User: The target is a DUF86 domain-containing protein from the Asgard group, possibly a single domain of it: MIDQQRLARYKAKMQYIINNLDTAEPLTENPNDIEERALYYCLLTAIESTMDLMAMVIKDKGAIPKGDKTNIEFLKSEGLISSDLAEHLKKCNGLRNVLVHQYNGIDKEIVIESYSDVRETLNEVVNIIGGIIDES

The starting binder is an antibody Fv: VH: QVQLVQSGAEVKKPGASVKVSCKASGYIFKIYNINWVRQAPGQGLEWMGEIRPFRGKTYYDEKFQGRVTMTRDTSISTAYMELSRLRSDDTAVYYCARLVKGGFKSLDYWGQGTTVTVSS VL: DIQMTQSPSFLSASVGDRVTITCRASQSIDSWLAWYQQKPEKAPKRLIYKASNLASGVPSRFSGSGSGTEFTLTISSLQPEDFATYYCQQLYSRPFTFGQGTKLEIK

Here is the predicted structure of the unmutated complex.
């Protein structure tokens, strides 16, 4: 059940994801040290917020949200996301884990090269979630 | 609430061009594709093409390739369709519609339509 | 391109009747089919998505079924406000083609 306040939270988080992806885009072009950290933060935040949106959807469908991988599989099993999108989301989650846990191991070239795929993946999820809340 | 508002009716002569606008509100414009569909008087719906607002990528039906150009201005949440070298059989109502993806794939919201009349 | 053929092109029925409209695709489109209702001088309105799912706010007397190449839209008990032209659309592959339409008139 989605009331007006819950709907507003969905829309705010969706906008937050898009804003972070927009901010990240110019930071992919030869970033200095400060810009590099901003790029990582924008991508980390966008991915985490997307995982949060999926958990919100699962809860609102009457199920118990779990870990990110399990939540992705749940949405796939419900027919809400394709197998291809589910695999791209798992890759986004892997990048998020690298950004969080790899103190000296972050390869900025891999992060920069990943931006386009991450942007397209998260945009598609936001589109689908928009459809879900419009049908509620 | 989701709304698509189109520009007003146009009367054109054969050989001219027309540009129809479609202003979106109530949703994040960048994440939904806009489709253009037309309907000649007394006829059915005819799919013309699609624009993906985030990158501006387009796909046109072969019938309109070379005469149609679809664009957008994300700063004002507006999509455009321009049809050139107009003929009398281009007389129609032109609609913009929002495409939702995934398990809901369909044209879920439509503009009110723009009547384009092409006459000598 | 995938051709969508609707039948009948015209249908006349009475209030309370059960009405069935069919749509055939020239090749399999799995379940990627939507149904729209269009009243005179109005934009189309989505009724059904993915062959059988009722869109929000659409009365439960509307239902859709089918997969592959054959699809149906059913109105279980026709109401006066159901006067309209009905269109199917495939969303399997671009161009996303429509059927030619079925005009429903009430006797």
């Amino acid at each position: 059940m989605i009331d007006q306040q819950r709907l507003a939270r969905y829309k705010a988080k969706m906008q937050y994801i898009i804003n972070n992806l927009d901010t990240a885009e110019p930071l992919t072009e030869n970033p200095n040290d400060i810009e590099e950290r901003a790029l990582y933060y924008c991508l980390l935040t966008a991915i985490e917020s997307t995982m949060d949106l999926m958990a919100m959807v699962i809860k609102d469908k009457g199920a118990i949200p779990k870990g990110d991988k399990t939540n992705i599989e749940f949405l796939k099993s419900e027919g809400l996301i394709s197998s291809d999108l589910a695999e791209h989301l798992k890759k986004c989650n892997g990048l998020r884990n690298v950004l969080v846990h790899q103190y000296n191991g972050i390869d900025k070239e891999i992060v920069i090269e990943s931006y386009s795929d991450v942007r397209e993946t998260l945009n598609e999820v936001v589109n689908i979630i928009g459809g879900i809340i419009d049908e509620s | 609430q989701v709304q698509l508002v189109q520009s007003g009716a146009e009367v054109k002569k054969p050989g001219a061009s027309v540009k129809v606008s479609c202003k979106a509100s109530g949703y994040i414009f960048k994440i939904y594709n806009i489709n253009w569909v037309r309907q000649a008087p007394g006829q059915g719906l005819e799919w013309m093409g699609e624009i993906r607002p985030f990158r501006g990528k387009t796909y046109y039906d072969e019938k309109f390739q070379g005469r149609v150009t679809m664009t957008r201005d994300t700063s004002i949440s507006t999509a455009y369709m321009e049809l050139s070298r107009l003929r009398s059989d281009d007389t129609a109502v032109y609609y913009c519609a929002r495409l939702v993806k995934g398990g809901f794939k369909s044209l879920d919201y439509w503009g009110q339509g723009t009547t384009v009349t092409v006459s000598s | 391109d995938i051709q969508m053929t609707q039948s009948p092109s015209f249908l006349s029925a009475s209030v309370g009747d059960r009405v069935t409209i069919t749509c055939r695709a020239s090749q399999s489109i799995d379940s990627w089919l939507a149904w729209y209702q269009q009243k005179p001088e109005k934009a189309p309105k989505r009724l059904i998505y993915k062959a059988s799912n009722l869109a929000s706010g659409v009365p439960s007397r509307f239902s859709g079924s089918g997969s592959g190449t054959e699809f149906t839209l059913t109105i279980s008990s026709l109401q006066p406000e159901d006067f309209a032209t009905y269109y199917c659309q495939q969303l399997y592959s671009r161009p996303f083609t429509f059927g030619q339409g079925t005009k429903l008139e009430i006797k």

Where does it sit?

Expert: On a mostly helical surface. With each chain numbered sequentially, heavy Ile28 and Ile31 cover a patch around target Met14, Ile18 and Val126, while heavy CDR-H3 reaches from target Asn127 to the loop holding Leu80. Heavy Lys30, heavy Arg98 and light Arg46 form salt bridges with target Asp22, Asp134 and Glu135, respectively. All structures and binding effects here are computed predictions rather than laboratory measurements.

User: Take that design as the baseline. If it carried heavy G102N, would its binding get stronger?

Expert: No, it is predicted to weaken greatly. Heavy Gly102 only grazes target Leu80 and Ile128, and with asparagine the binder cannot be placed reliably. There may be little room for a side chain beside these nonpolar residues.

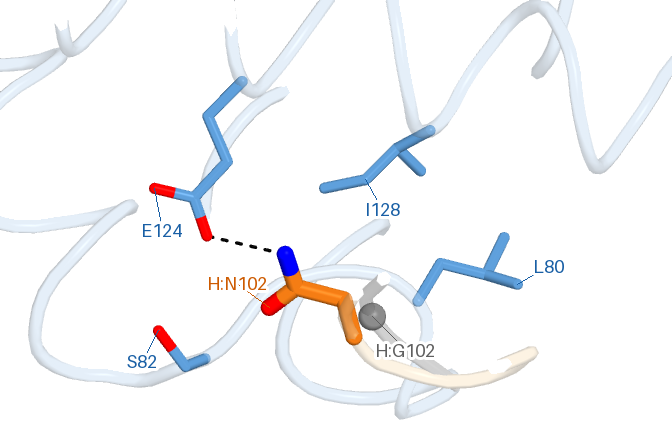
Heavy G102N near target Leu80 and Ile128, with the old residue gray, the new one orange and the target's residues blue. Here and below, any dashes link polar atoms that lie close in one sampled model; a bond that most other predictions lack is treated as absent in the text.

User: How would you describe the impact of heavy V100Y?

Expert: Strongly negative, by the prediction. Heavy Val100 lies lightly against target Asn127 and Gly131, while the tyrosine variant has no dependable binding arrangement. A large ring probably fits poorly so close to the helix.

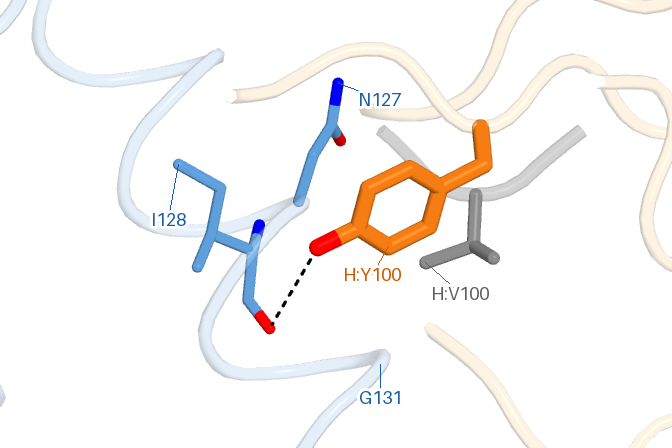
Heavy V100Y near target Asn127, Ile128 and Gly131.

User: What verdict would you give heavy Y32S?

Expert: Neutral; predicted binding is about flat, so the baseline keeps tyrosine. In CDR-H1, heavy Tyr32 rests against target Asn127, whereas serine hydrogen-bonds to it. Heavy Gly103 gains a backbone hydrogen bond with target Gly79 as heavy Ile31 loses its own to Asn127, so the changes may cancel.

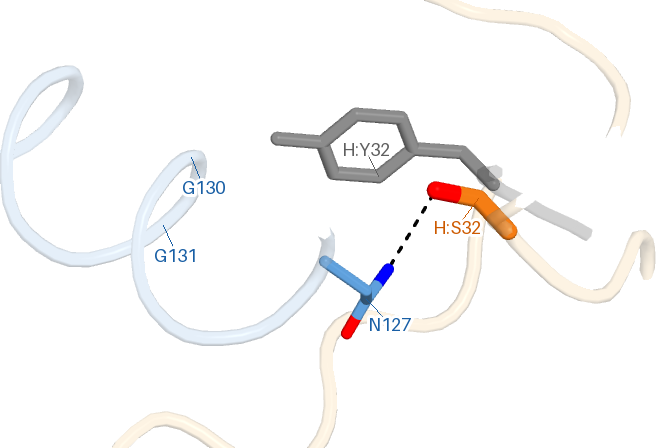
Heavy Y32S near target Asn127, Gly130 and Gly131.

User: If the binder carried heavy K30N/light S56D, would binding get stronger?

Expert: No, it is expected to be far weaker. In the baseline, heavy Lys30 pairs with target Asp22, and light Ser56 contacts target Glu135, hydrogen-bonding through its backbone. The variant's placement is uncertain. Removing a salt bridge or putting an acid beside Glu135 could each hurt, and this trial cannot separate them.

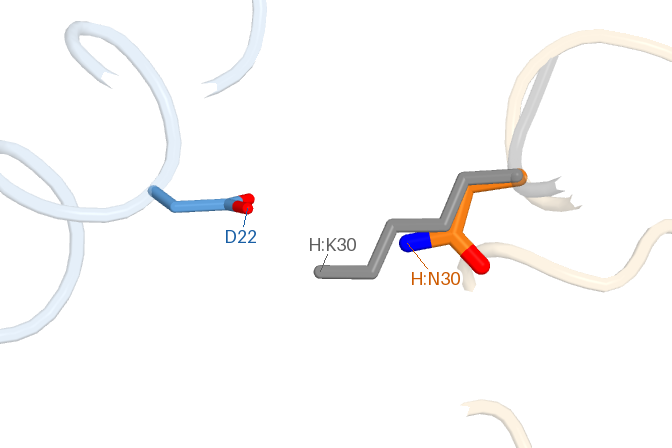
Heavy K30N near target Asp22, with the variant overlaid on the baseline's pose.

User: How would you describe the impact of heavy F54D?

Expert: Positive, the prediction says, and this becomes the baseline. In CDR-H2, heavy Phe54 leans on target Arg119. Aspartate instead forms a salt bridge with that arginine and a hydrogen bond to target Asn123, suggesting that this polar spot prefers a complementary charge to a ring. Heavy Tyr32 also gains a hydrogen bond to the backbone of target Asn127.

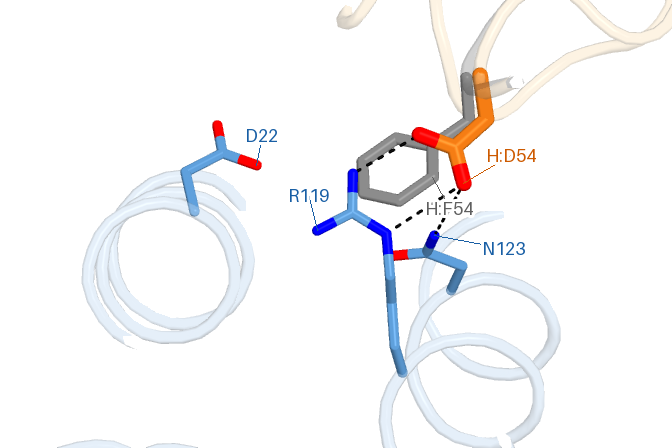
Heavy F54D near target Asp22, Arg119 and Asn123.

User: What is your verdict on heavy I31V?

Expert: Favourable; predicted binding rises greatly, and the replacement joins F54D in the baseline. Heavy Ile31 touches target Ile18, Asn123, Val126 and Asn127. Valine, a carbon smaller, keeps the packing with Ile18 and Asn123 and the backbone hydrogen bond to Asn127. The backbone of heavy Leu99 now bonds to Asn127 too, so trimming the side chain may let the neighbouring loop settle better.

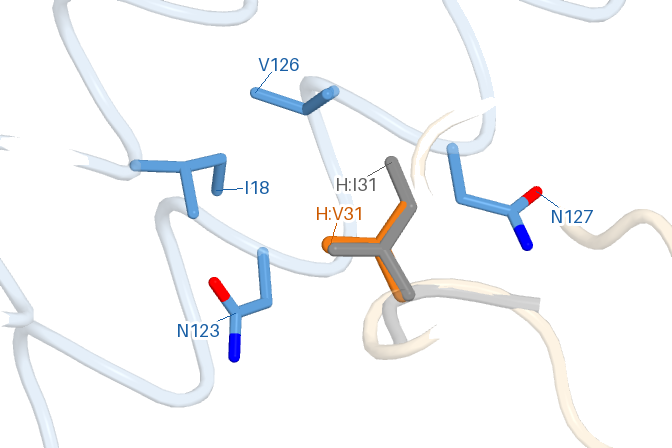
Heavy I31V near target Ile18, Asn123, Val126 and Asn127.

User: Would binding get stronger with heavy Y32L?

Expert: No, modelled binding drops sharply. Leucine still meets target Asn127 but cannot make tyrosine's hydrogen bond to its backbone. Despite some new packing elsewhere, heavy Leu99 loses its bond to Asn127, heavy Lys30 and Val31 lose packing, and heavy Asp54 comes near the like-charged target Asp22. Since serine is tolerated in the earlier trial, leucine's branched shape may matter more than the missing ring.

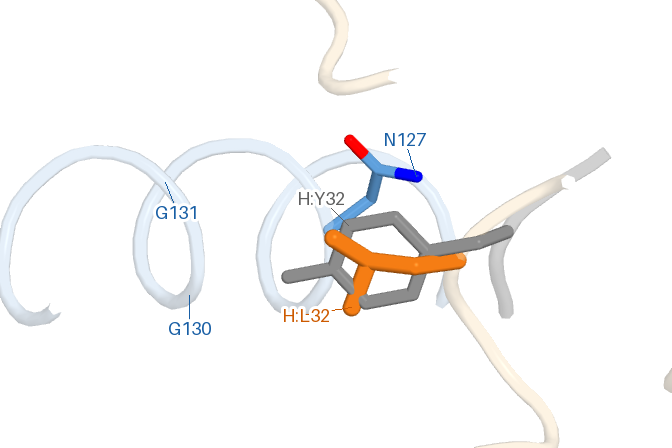
Heavy Y32L near target Asn127, Gly130 and Gly131.

User: What impact would heavy G102I/F104V have?

Expert: A very negative one, as computed. In the baseline, heavy Gly102 skims target Leu80 and Ile128, and heavy Phe104 lies across target Leu80, Gly131, Ile132 and Glu135. No trustworthy complex emerges for the variant. Crowding at heavy 102, lost hydrophobic coverage at heavy 104, or both could be responsible.

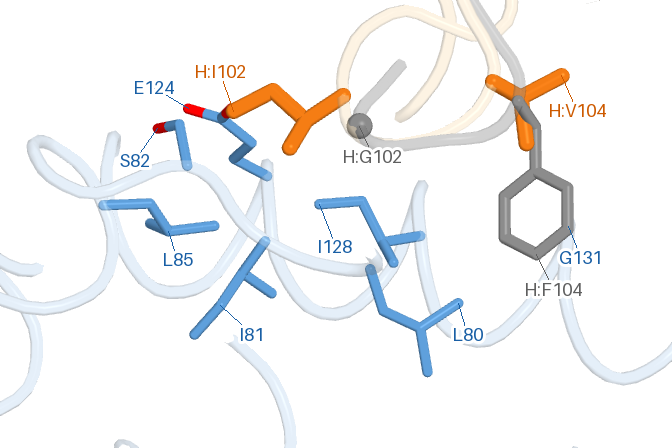
Heavy G102I/F104V overlaid on the baseline's pose, near target Leu80, Ile128 and Gly131.

User: What verdict would you give heavy I28D?

Expert: Unfavourable; predicted binding falls steeply. Heavy Ile28 covers target Met14, Gln15 and Ile18, and with aspartate the binder finds no clear position. Burying a charge on this largely nonpolar patch would probably cost hydration with little in return.

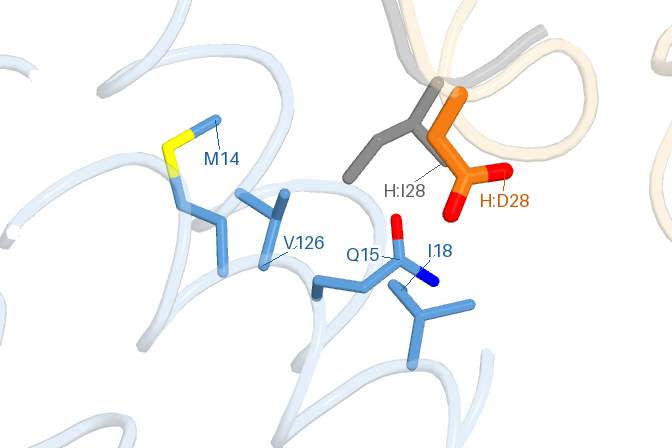
Heavy I28D near target Met14, Gln15, Ile18 and Val126.

User: If the binder carried heavy G103D, would it bind more strongly?

Expert: No, it is predicted to bind much more weakly. Heavy Gly103 makes a backbone-to-backbone hydrogen bond with target Leu80, whereas aspartate merely brushes Gly79 and Leu80. The hydrogen bonds from heavy Tyr32 and Leu99 to target Asn127 also disappear. Glycine may allow a loop shape that other residues struggle to adopt.

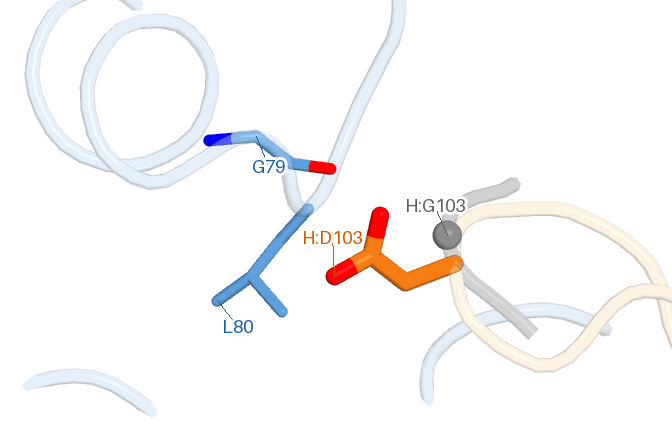
Heavy G103D near target Gly79 and Leu80.

User: How would you describe the impact of heavy G103W?

Expert: Strongly negative, in the prediction. Where glycine bonds to the backbone of target Leu80, tryptophan leaves the complex too uncertain to read. With both an acid and an aromatic faring badly, the likely need is glycine's smallness or flexibility.

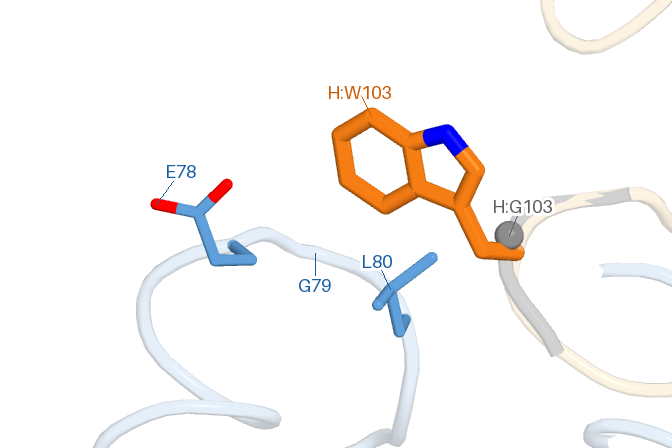
Heavy G103W overlaid on the baseline's pose, near target Glu78, Gly79 and Leu80.

User: What is your verdict on heavy V100A/D108R?

Expert: Unfavourable; computed binding goes far down. Heavy Val100 has only slight contact with target Asn127 and Gly131, and heavy Asp108 sits near target Asp134, so reversing its charge might seem helpful. Yet the variant has no reliable placement. The contacts do not explain this, and neither replacement can be blamed alone.

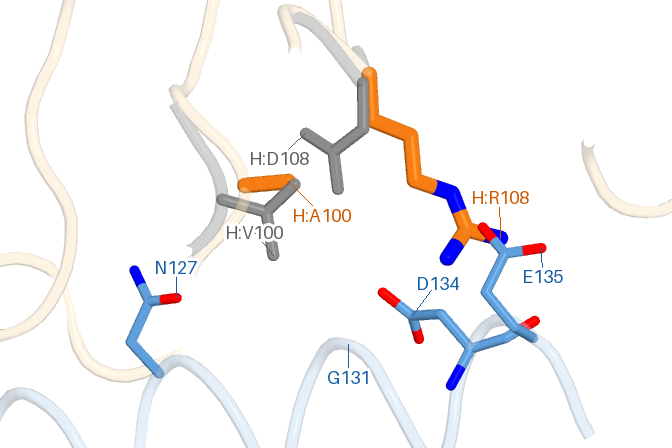
Heavy V100A/D108R overlaid on the baseline's pose, near target Asn127, Gly131, Asp134 and Glu135.

User: Would heavy L99Q make binding stronger?

Expert: No, it is expected to weaken instead. Heavy Leu99 hydrogen-bonds to target Asn127 through its backbone, while glutamine hardly reaches that residue, and heavy Tyr32 loses its hydrogen bond there too. The leucine side chain may act indirectly by holding CDR-H3 in position.

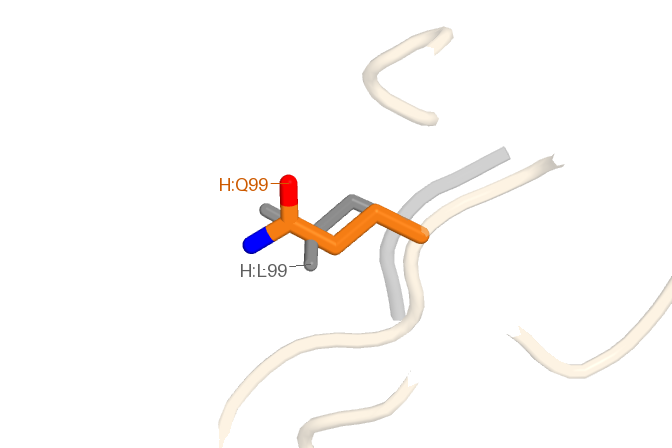
Heavy L99Q, with no target residue close enough to be drawn.

User: What impact would heavy V31Q have?

Expert: A large negative one, as modelled. Heavy Val31 nestles against target Ile18 and Asn123, and the glutamine variant settles into no convincing arrangement. Given that valine also outranks isoleucine, this spot appears to suit a compact nonpolar side chain.

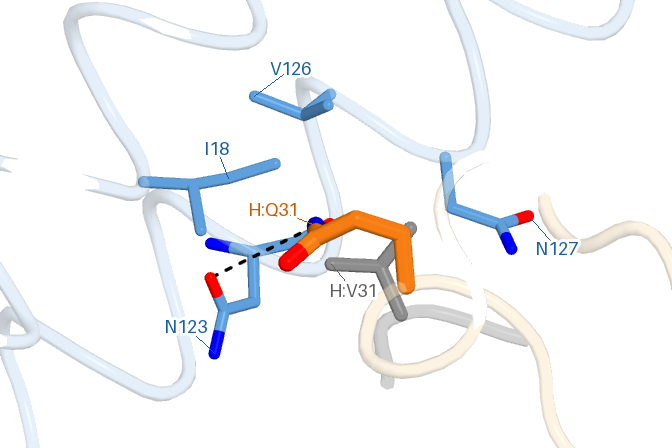
Heavy V31Q near target Ile18, Asn123, Val126 and Asn127.

User: What verdict would you give heavy Y32F/R52K?

Expert: Favourable; predicted binding goes up, and both enter the baseline. Heavy Phe32 gives up tyrosine's hydrogen bond but packs against target Gly130 as well as Asn127. Neither arginine nor lysine at heavy 52 touches the target consistently.

Elsewhere, heavy Val2 now meets target Asp134, heavy Tyr109 bonds to that residue's backbone, and heavy Asp108 is no longer close to its charge. Light Ser56 gains a bond to the backbone of target Glu135, although heavy Phe104 and light Tyr49 lose some packing. Neither replacement is tried alone, so the credit belongs to the pair.

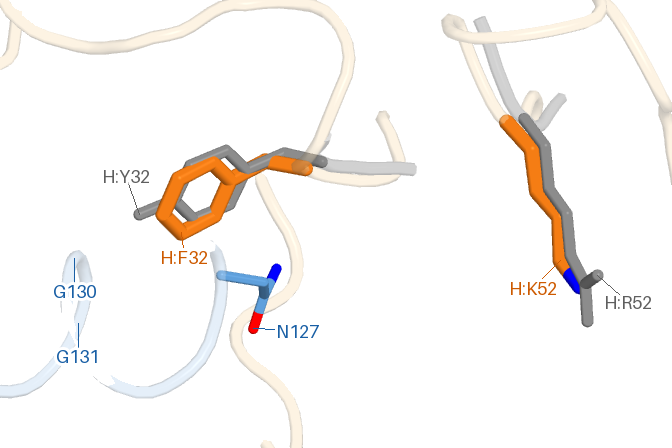
Heavy Y32F/R52K, shown with target Asn127, Gly130 and Gly131.

User: If the binder carried heavy R98Q/light S56T, would binding get stronger?

Expert: No, it is predicted to weaken greatly. Glutamine loses heavy Arg98's salt bridge to target Asp134, and heavy Val2 and Tyr109 let go of that residue too. Light Thr56 keeps serine's contacts with target Glu135 and adds a hydrogen bond. The lost salt bridge is the more plausible cause, though the trial does not isolate it.

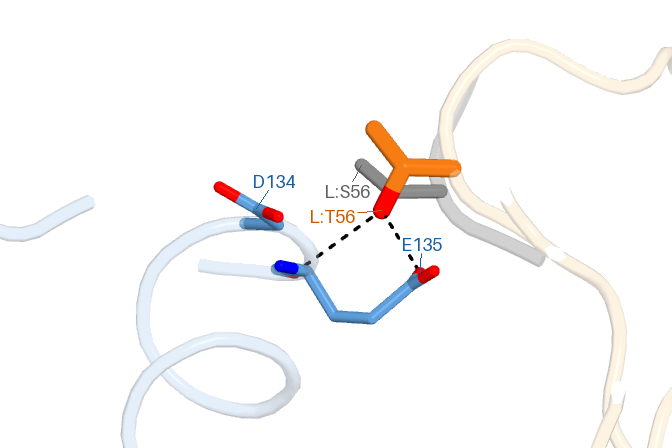
Light S56T near target Asp134 and Glu135.

User: Which design ranks best overall?

Expert: The one carrying heavy I31V/Y32F/R52K/F54D, which has a confidently modelled interface and is predicted to bind far better than the start. Its sequence is: VH: QVQLVQSGAEVKKPGASVKVSCKASGYIFKVFNINWVRQAPGQGLEWMGEIKPDRGKTYYDEKFQGRVTMTRDTSISTAYMELSRLRSDDTAVYYCARLVKGGFKSLDYWGQGTTVTVSS VL: DIQMTQSPSFLSASVGDRVTITCRASQSIDSWLAWYQQKPEKAPKRLIYKASNLASGVPSRFSGSGSGTEFTLTISSLQPEDFATYYCQQLYSRPFTFGQGTKLEIK

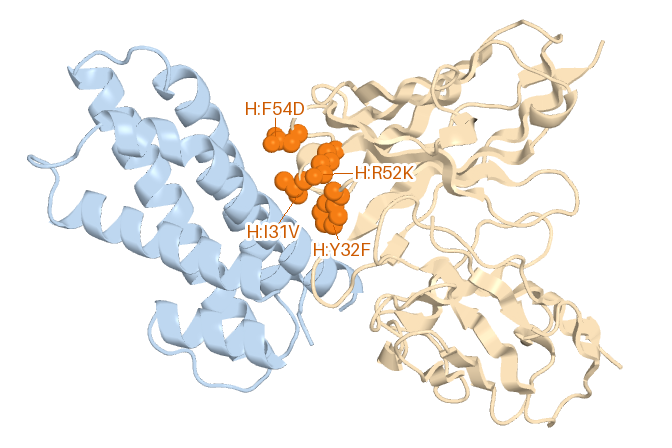
The whole final complex, with the target pale blue, the binder pale orange and the side chains of heavy I31V/Y32F/R52K/F54D as orange spheres.

User: What does this target want from a binder?

Expert: The predictions favour well-fitted nonpolar side chains around target Ile18: isoleucine at heavy 28 and the smaller valine at heavy 31. They favour aspartate at heavy 54, facing target Arg119 and Asn123, and phenylalanine at heavy 32 when accompanied by heavy Lys52.

Target Asn127 is a hub for backbone hydrogen bonds from heavy Val31, Leu99 and Lys101, so loop shape appears to matter. The preferred CDR-H3 keeps Leu99, Val100, Gly102 and Gly103, with Phe104 against target Leu80 and Ile132. The best design also keeps heavy Lys30, heavy Arg98 and light Arg46 opposite target Asp22, Asp134 and Glu135, with light Ser56 also holding Glu135, though no trial isolates these positions or heavy Phe104.

The predictions argue against aspartate or glutamine on the nonpolar patch, leucine at heavy 32, a bulky ring at heavy 100, side chains on those CDR-H3 glycines, and combinations that give up salt bridges to the target's acids.